# Nanobody mutations at a surface of gibberellin regulated protein

A lone tryptophan sits in a loop of our target, gibberellin regulated protein from flowering plants. That loop, together with a helical face bearing a phenylalanine and two tyrosines, forms the site for a nanobody binder. Every structure and effect here is a computational prediction, judged at the interface and not measured.

Target: MLSEKAKELENPSGPIHKEGGEGSLTIGQCPAACNVRCSATSHKKPCLFYCNYCCNKCLCVPSGTYGHKEECPCYNNWKTQEGGPKCP

Starting nanobody: QVQLQESGGGLVQAGGSLRLSCAASGRISSIDDIGWFRQAPGKEREFVATVDVITGITVYADFVKGRFTLSRDNAKNMVYLQMNSLKPEDTAVYYCGAYVMSYYGGYNKPTVYWGQGTQVTVSS

Numbering runs sequentially along each chain, with no antibody scheme. Mutations are always in the binder, and target residues are marked as such. Each variant is built on and compared with the template, the best design so far.

## Variant 1: D33I and Y99N

What happens if CDR1 trades a charge for a hydrophobe while CDR3 gives up an aromatic ring?

Result: D33I with Y99N ranks far lower, and the model cannot place it reliably. In the template, D33 hydrogen-bonds to target Y50 and Y53 and forms a salt bridge with target K86, while Y99 rests against target F49 and Y50. Isoleucine cannot make those bonds, and asparagine offers little nonpolar surface. Either loss could be responsible.

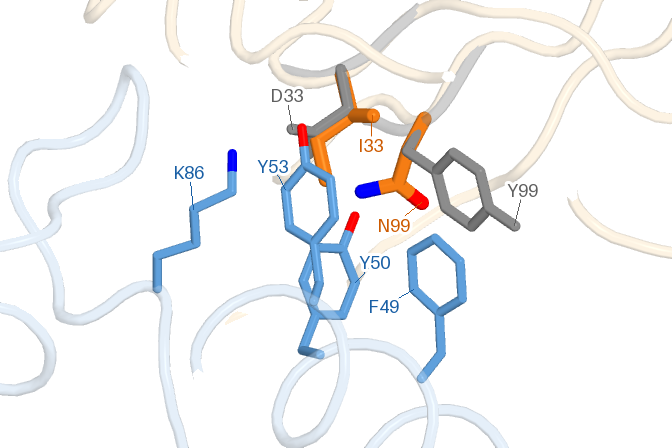
D33I and Y99N are laid onto the earlier pose, with old side chains gray, new ones orange, and target F49, Y50, Y53 and K86 blue. Here and below, any dashes link polar atoms that lie close in one sampled model; the text follows the consensus of the predictions, so the two can differ.

## Variant 2: S102P

How does CDR3 respond to a proline?

Result: S102P is a poorer predicted binder. Both serine and proline only graze target E82. Nearby, M101 gains contact with target K86, but N108 loses its hydrogen bond to that residue's backbone. Proline restricts the main chain, so it may act by reshaping the loop.

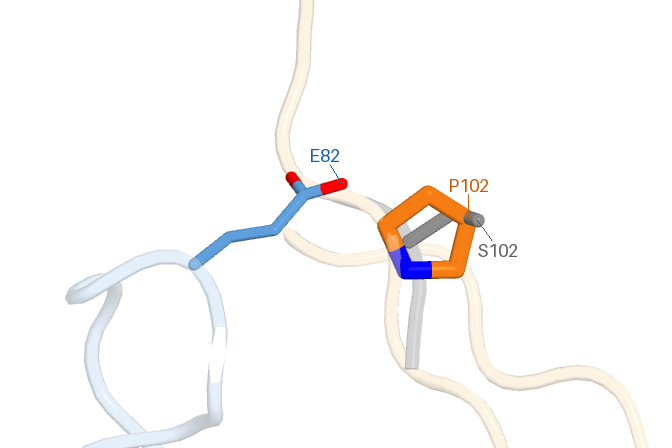
S102P is shown with target E82.

## Variant 3: V100R and N108R

What do two arginines bring to CDR3?

Result: V100R with N108R is predicted to strengthen binding and becomes the template. Position 100 has no steady contact before or after. N108 hydrogen-bonds to the backbone of target P85 and K86; R108 keeps the latter bond and lays its long side chain along target P85, K86, C87 and P88.

Y103 also gains hydrogen bonds to target T80 and the G84 backbone, although D32 and D52 lose some packing. The contacts point toward R108, but neither mutation is tested alone.

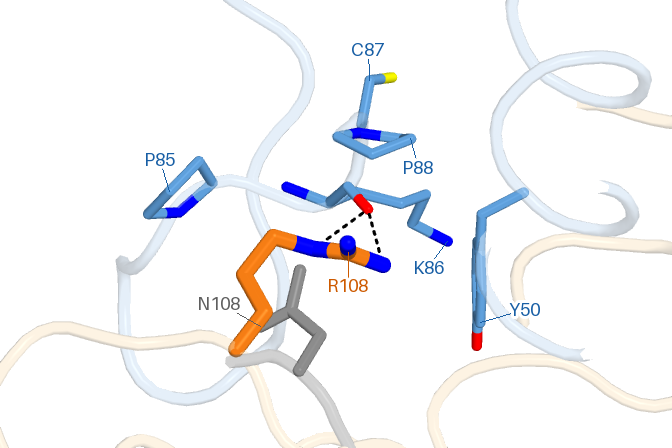
N108R is shown with target Y50, P85, K86, C87 and P88.

## Variant 4: V51F and Y104Q

What follows from adding a ring in CDR2 and removing one in CDR3?

Result: V51F with Y104Q ranks higher, and both mutations carry forward. Position 51 just brushes target Y53 as either residue, and position 104 makes no lasting contact. D33 gains packing against target K86, but the mutated residues' own contacts do not explain the improvement.

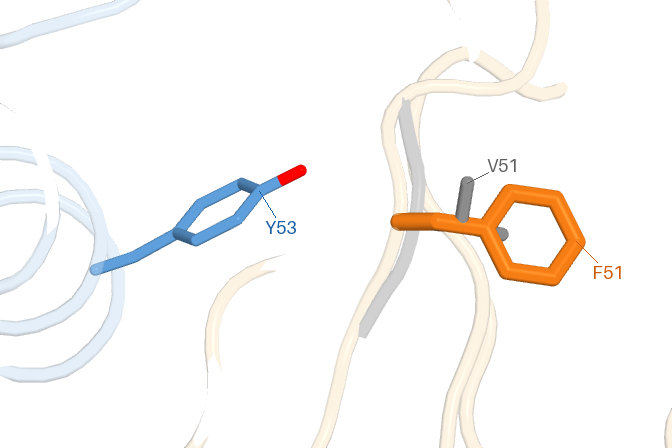
V51F is shown with target Y53.

## Variant 5: S102V and R108E

How does CDR3 fare with a branched side chain and a reversed charge?

Result: S102V with R108E is predicted to destabilize the complex greatly. V102 loses serine's faint contact with target E82. E108 still meets target P85, but gives up arginine's reach to target C87 and P88 and its bond to the K86 backbone. Glutamate is shorter and cannot donate that bond through its side chain, which offers a likely explanation, though valine may contribute.

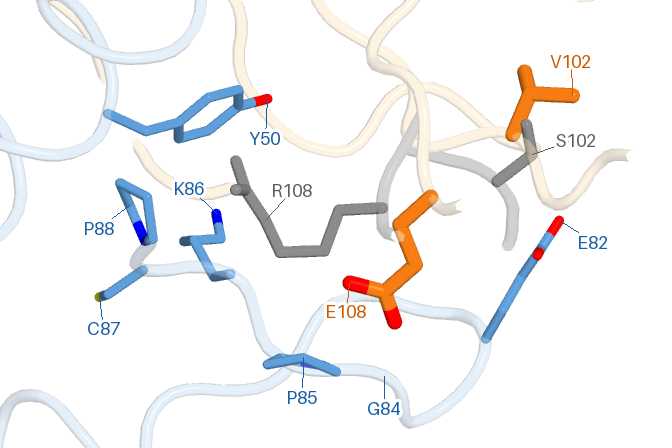
S102V and R108E are shown with target E82 and the stretch from G84 to P88.

## Variant 6: I28T and P110E

What if both CDR1 and CDR3 become more polar?

Result: I28T with P110E is a much poorer predicted binder. Neither residue at position 28 holds a contact. P110 sits against target P46, which E110 hardly reaches, and Y103 loses its bond to target T80. Replacing a compact ring with a flexible acid may unsettle CDR3, but this pair cannot separate the two effects.

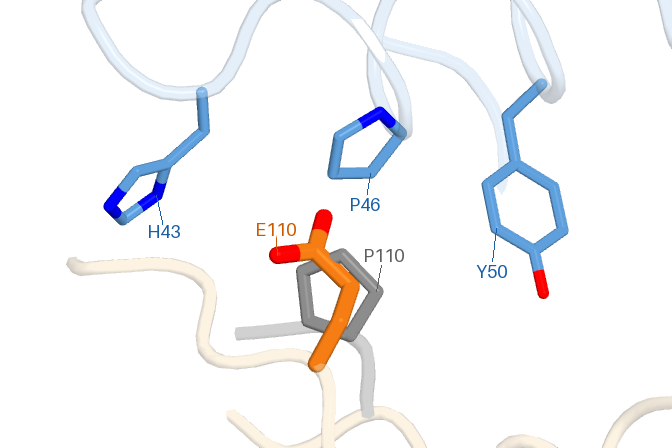
P110E is shown with target H43, P46 and Y50.

## Variant 7: I31Q and Y103L

What comes of a glutamine in CDR1 and a leucine in CDR3?

Result: I31Q with Y103L is far less likely to bind, by the model, which finds no dependable pose. The template's I31 bonds to target Q81 through its backbone. Y103 lies along target E82, G84 and P85, hydrogen-bonding to target T80 and the loop's backbone. Leucine lacks both the flat ring and the hydroxyl, while glutamine might disturb CDR1.

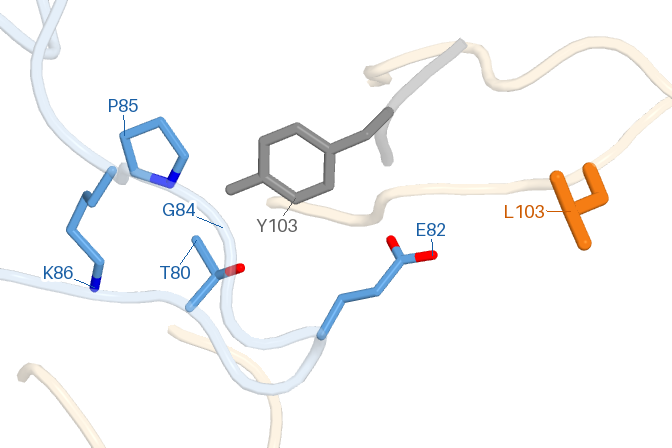
Y103L is laid onto the earlier pose beside target T80, E82, G84, P85 and K86.

## Variant 8: Y99G and Y103P

What happens when two CDR3 tyrosines give way to small residues?

Result: Y99G with Y103P ranks far lower, with no trustworthy placement. Glycine leaves no side chain to cover target F49 and Y50, and proline cannot reproduce the bonds Y103 makes to the target loop. Both also alter backbone freedom, so lost contacts and a distorted CDR3 are equally plausible causes.

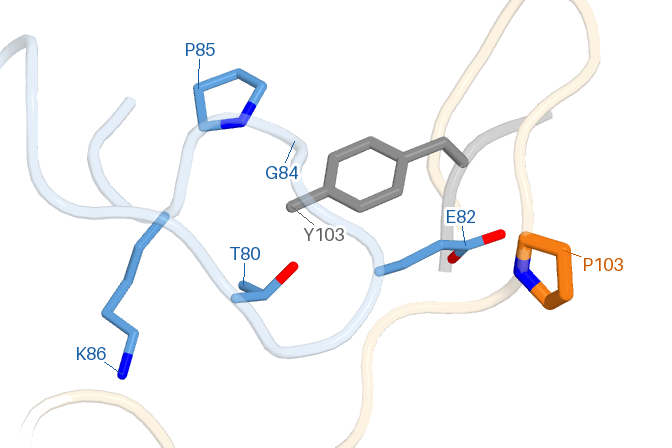
Y103P is superimposed on the earlier pose with target T80, E82, G84, P85 and K86.

## Variant 9: P110E

What does this CDR3 glutamate do on its own?

Result: P110E is predicted to weaken binding sharply, even without I28T. This time E110 retains proline's contact with target P46 and adds target Y50. However, D33 loses packing against target Y50 and K86, and binder T50 against target F49. The proline probably helps position the surrounding interface, a role that extra local contact cannot replace.

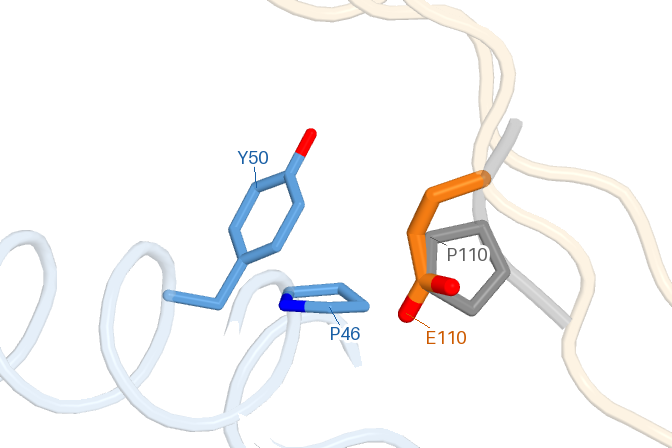
P110E is shown with target P46 and Y50.

## Variant 10: Y103N and P110Q

How do neutral amides fare at these two CDR3 positions?

Result: Y103N with P110Q is a far poorer predicted binder. Tyrosine's broad network shrinks to one bond, from the N103 backbone to target E82. Q110 only skims target P46 and Y50, whereas proline sits against the former. Removing the charge at 110 does not rescue this variant, but the simultaneous loss of Y103 clouds that comparison.

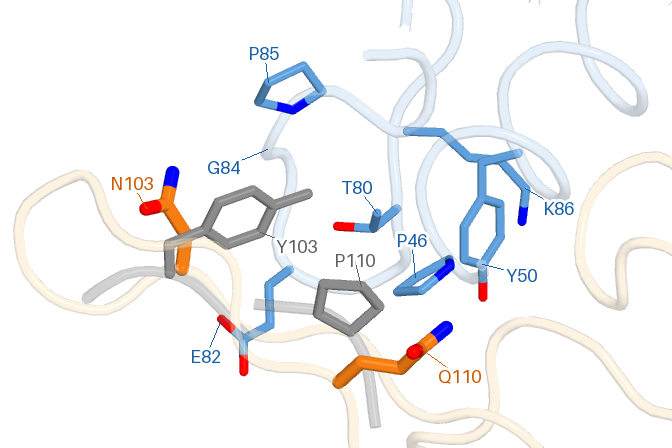
Y103N and P110Q are shown with target residues including P46, Y50, T80, E82 and P85.

## Variant 11: Y99L

Can an aliphatic side chain stand in for this CDR3 tyrosine?

Result: Y99L is predicted to destabilize the complex severely. Leucine still touches target F49 and Y50, and R100 gains a salt bridge to target E82. Yet D33 loses its hydrogen bond to target Y50 and some packing. Tyrosine's shape or hydroxyl may organize this patch in a way that hydrophobicity alone does not.

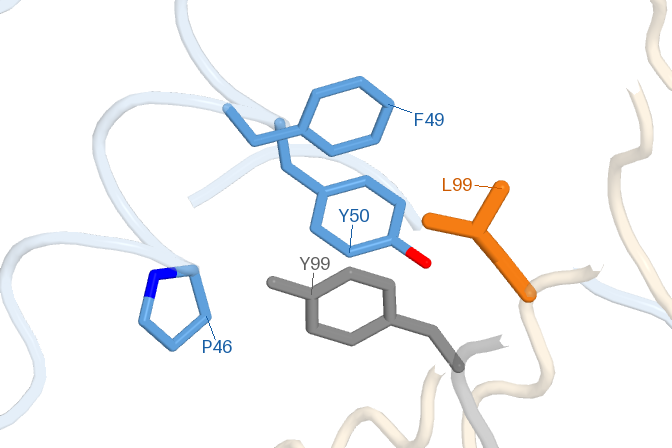
Y99L is shown with target P46, F49 and Y50.

## Variant 12: S30R

What does a long, positive side chain do in CDR1?

Result: S30R is a better predicted binder and becomes the template. Serine scarcely reaches target Q81, whereas arginine forms a salt bridge with target E82. Framework F47 also gains contact with target N56. This single mutation suggests that the acidic residue rewards a partner with both opposite charge and sufficient reach.

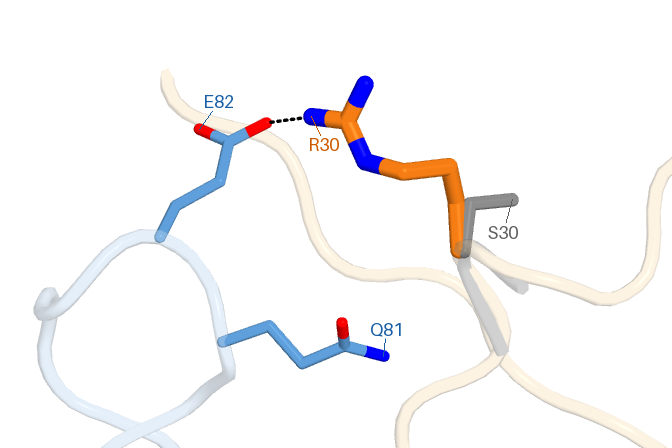
S30R is shown with target Q81 and E82.

## Variant 13: D32H and D33I

What if both CDR1 aspartates are replaced by bulkier residues?

Result: D32H with D33I ranks far lower and cannot be positioned with confidence. In the template, D32 touches target T80 and bonds to the Q81 backbone, while D33 links target Y50, Y53 and K86. Isoleucine cannot supply those polar links, and histidine changes both shape and charge. Their separate costs remain unknown.

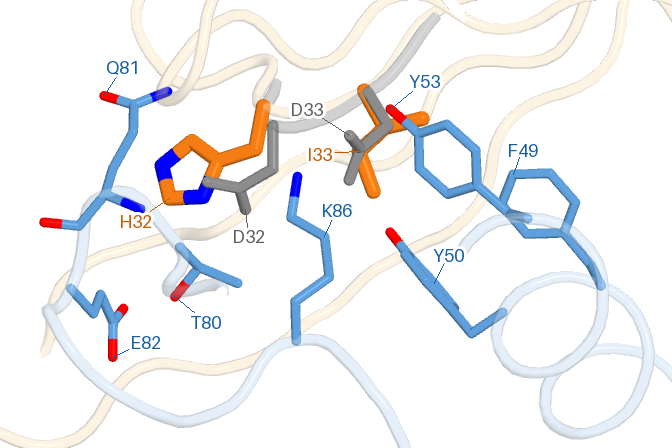
D32H and D33I are laid onto the earlier pose with target residues including Y50, Y53, T80, Q81 and K86.

## Variant 14: Y99F and R108S

How does CDR3 respond to losing a hydroxyl at one position and length at another?

Result: Y99F with R108S is predicted to weaken binding greatly. Y99 spans target P46, F49 and Y50, but phenylalanine keeps only target F49. Serine bonds to the target P85 backbone and gives up arginine's coverage through P88. Both patches thin out, so the outcome cannot be assigned to the hydroxyl alone.

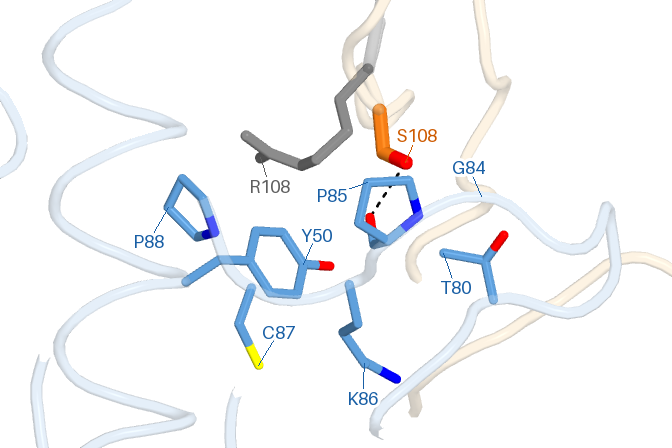
R108S is shown with target residues including P85, K86, C87 and P88.

## Variant 15: T50Y and S102R

What do larger side chains do in CDR2 and CDR3?

Result: T50Y with S102R is much less likely to bind, by the model. The new tyrosine meets target F49 and Y53, as threonine does, and R102 comes little closer to target E82 than serine. D33 loses packing against target K86, and F47 against target N56. Crowding is possible, but the contacts give no clear cause.

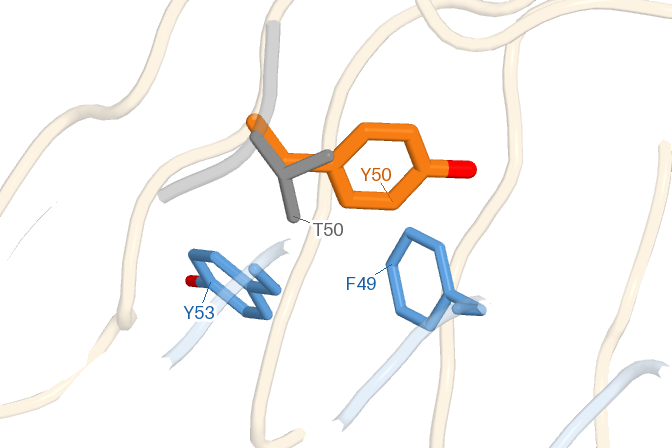
T50Y is shown with target F49 and Y53.

## Variant 16: D32N and D33T

Can neutral polar residues substitute for the CDR1 acids?

Result: D32N with D33T ranks far lower, and its pose is unresolved. Both replacements can hydrogen-bond, but threonine is shorter than D33 and cannot form its salt bridge with target K86. Asparagine also changes the bonding options near target Q81. Polarity alone appears insufficient for this pair.

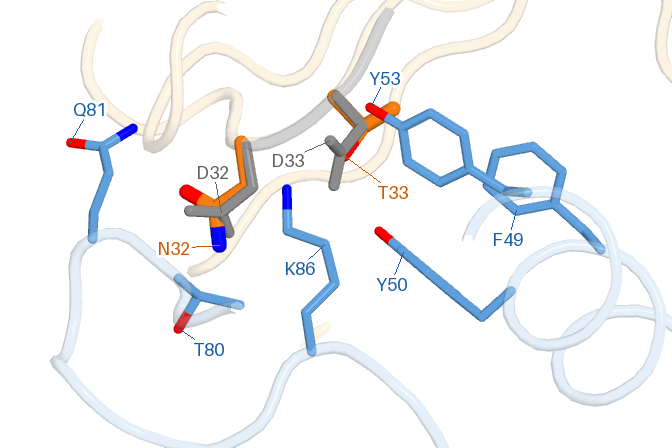
D32N and D33T are superimposed on the earlier pose with target residues including Y50, Y53, Q81 and K86.

## Variant 17: F51L

Does this CDR2 position need its ring?

Result: F51L ranks about level with the template, which keeps phenylalanine. Both residues make only glancing contact with target Y53. The position appears to accept either hydrophobe, as might be expected so far from the main contacts.

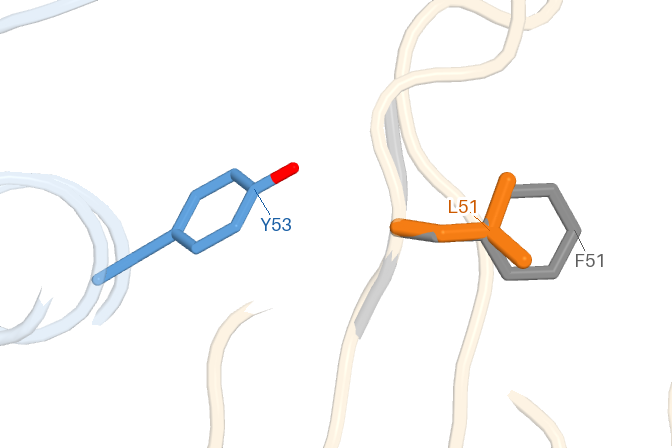
F51L is shown with target Y53.

## Variant 18: V59A

What is the effect of a smaller hydrophobe in CDR2?

Result: V59A is a poorer predicted binder. Alanine still touches target Y53 and N56, but F47 loses contact with both, despite new contacts from D52 and I57. Valine's extra bulk probably helps seat the neighbouring framework against the helix.

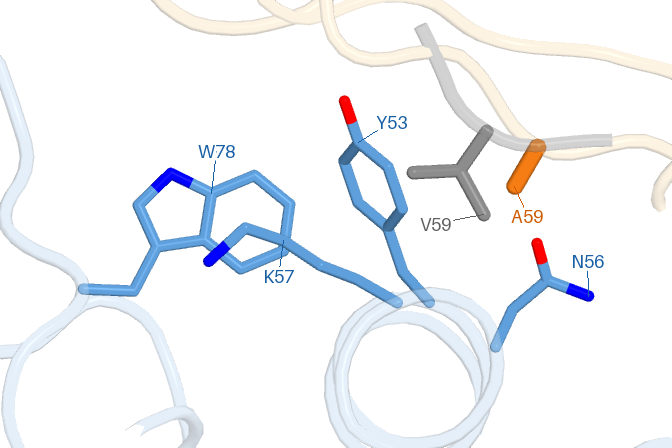
V59A is shown with target Y53, N56, K57 and W78.

## Variant 19: D32P

How does CDR1 respond to a proline?

Result: D32P is predicted to destabilize the complex greatly, leaving no reliable pose. Aspartate rests against target T80 and bonds to the Q81 backbone. Proline removes both the carboxylate and the backbone NH, so it may break that link or bend the loop carrying D33.

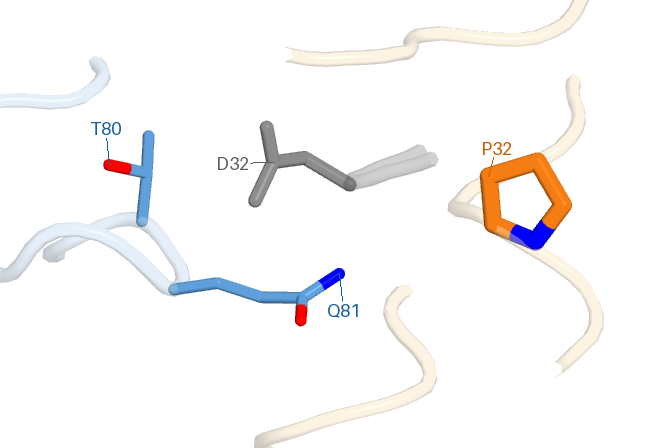
D32P is laid onto the earlier pose beside target T80 and Q81.

## What this target wants

The best design is variant 12, carrying S30R, V51F, V100R, Y104Q and N108R. It ranks far above the start, with a confidently predicted interface.

Final nanobody: QVQLQESGGGLVQAGGSLRLSCAASGRISRIDDIGWFRQAPGKEREFVATFDVITGITVYADFVKGRFTLSRDNAKNMVYLQMNSLKPEDTAVYYCGAYRMSYQGGYRKPTVYWGQGTQVTVSS

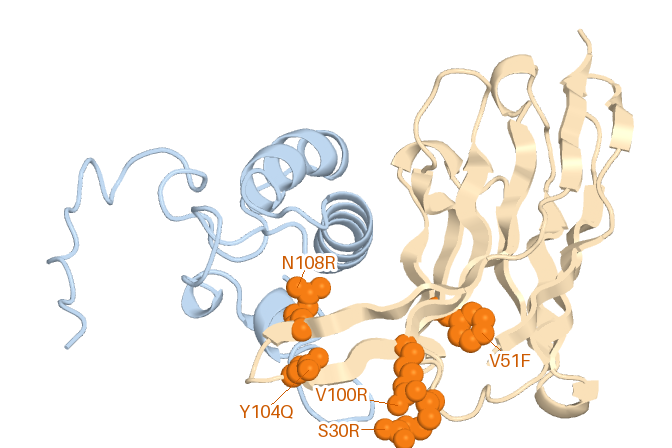
The final complex shows the target in pale blue, the binder in pale orange, and side chains changed from the start as orange spheres.

On the target's helical face, the predictions favor tyrosine at binder position 99 against target F49 and Y50, proline at 110 against target P46, and valine over alanine at 59 against target Y53 and N56. Framework F37 and F47, with binder T50, complete that packing.

Along the target loop, they favor arginine at 30 for target E82, aspartate at 32 for the target Q81 backbone, and aspartates at 33 and 52 for target K86. D33 also ties in the target's two tyrosines, while D52 bonds to target W78. Y103 and R108 cover the loop's end with long or flat hydrogen-bonding side chains. Support for D33, Y103 and R108 comes from contacts and paired mutations, and D52 is never varied.

The predictions discourage proline at 32 or 102, leucine at 99, glutamate at 110, and combinations that strip the CDR1 acids or shorten 103 or 108. Keeping a residue in contact is not enough when its replacement loosens the contacts around it.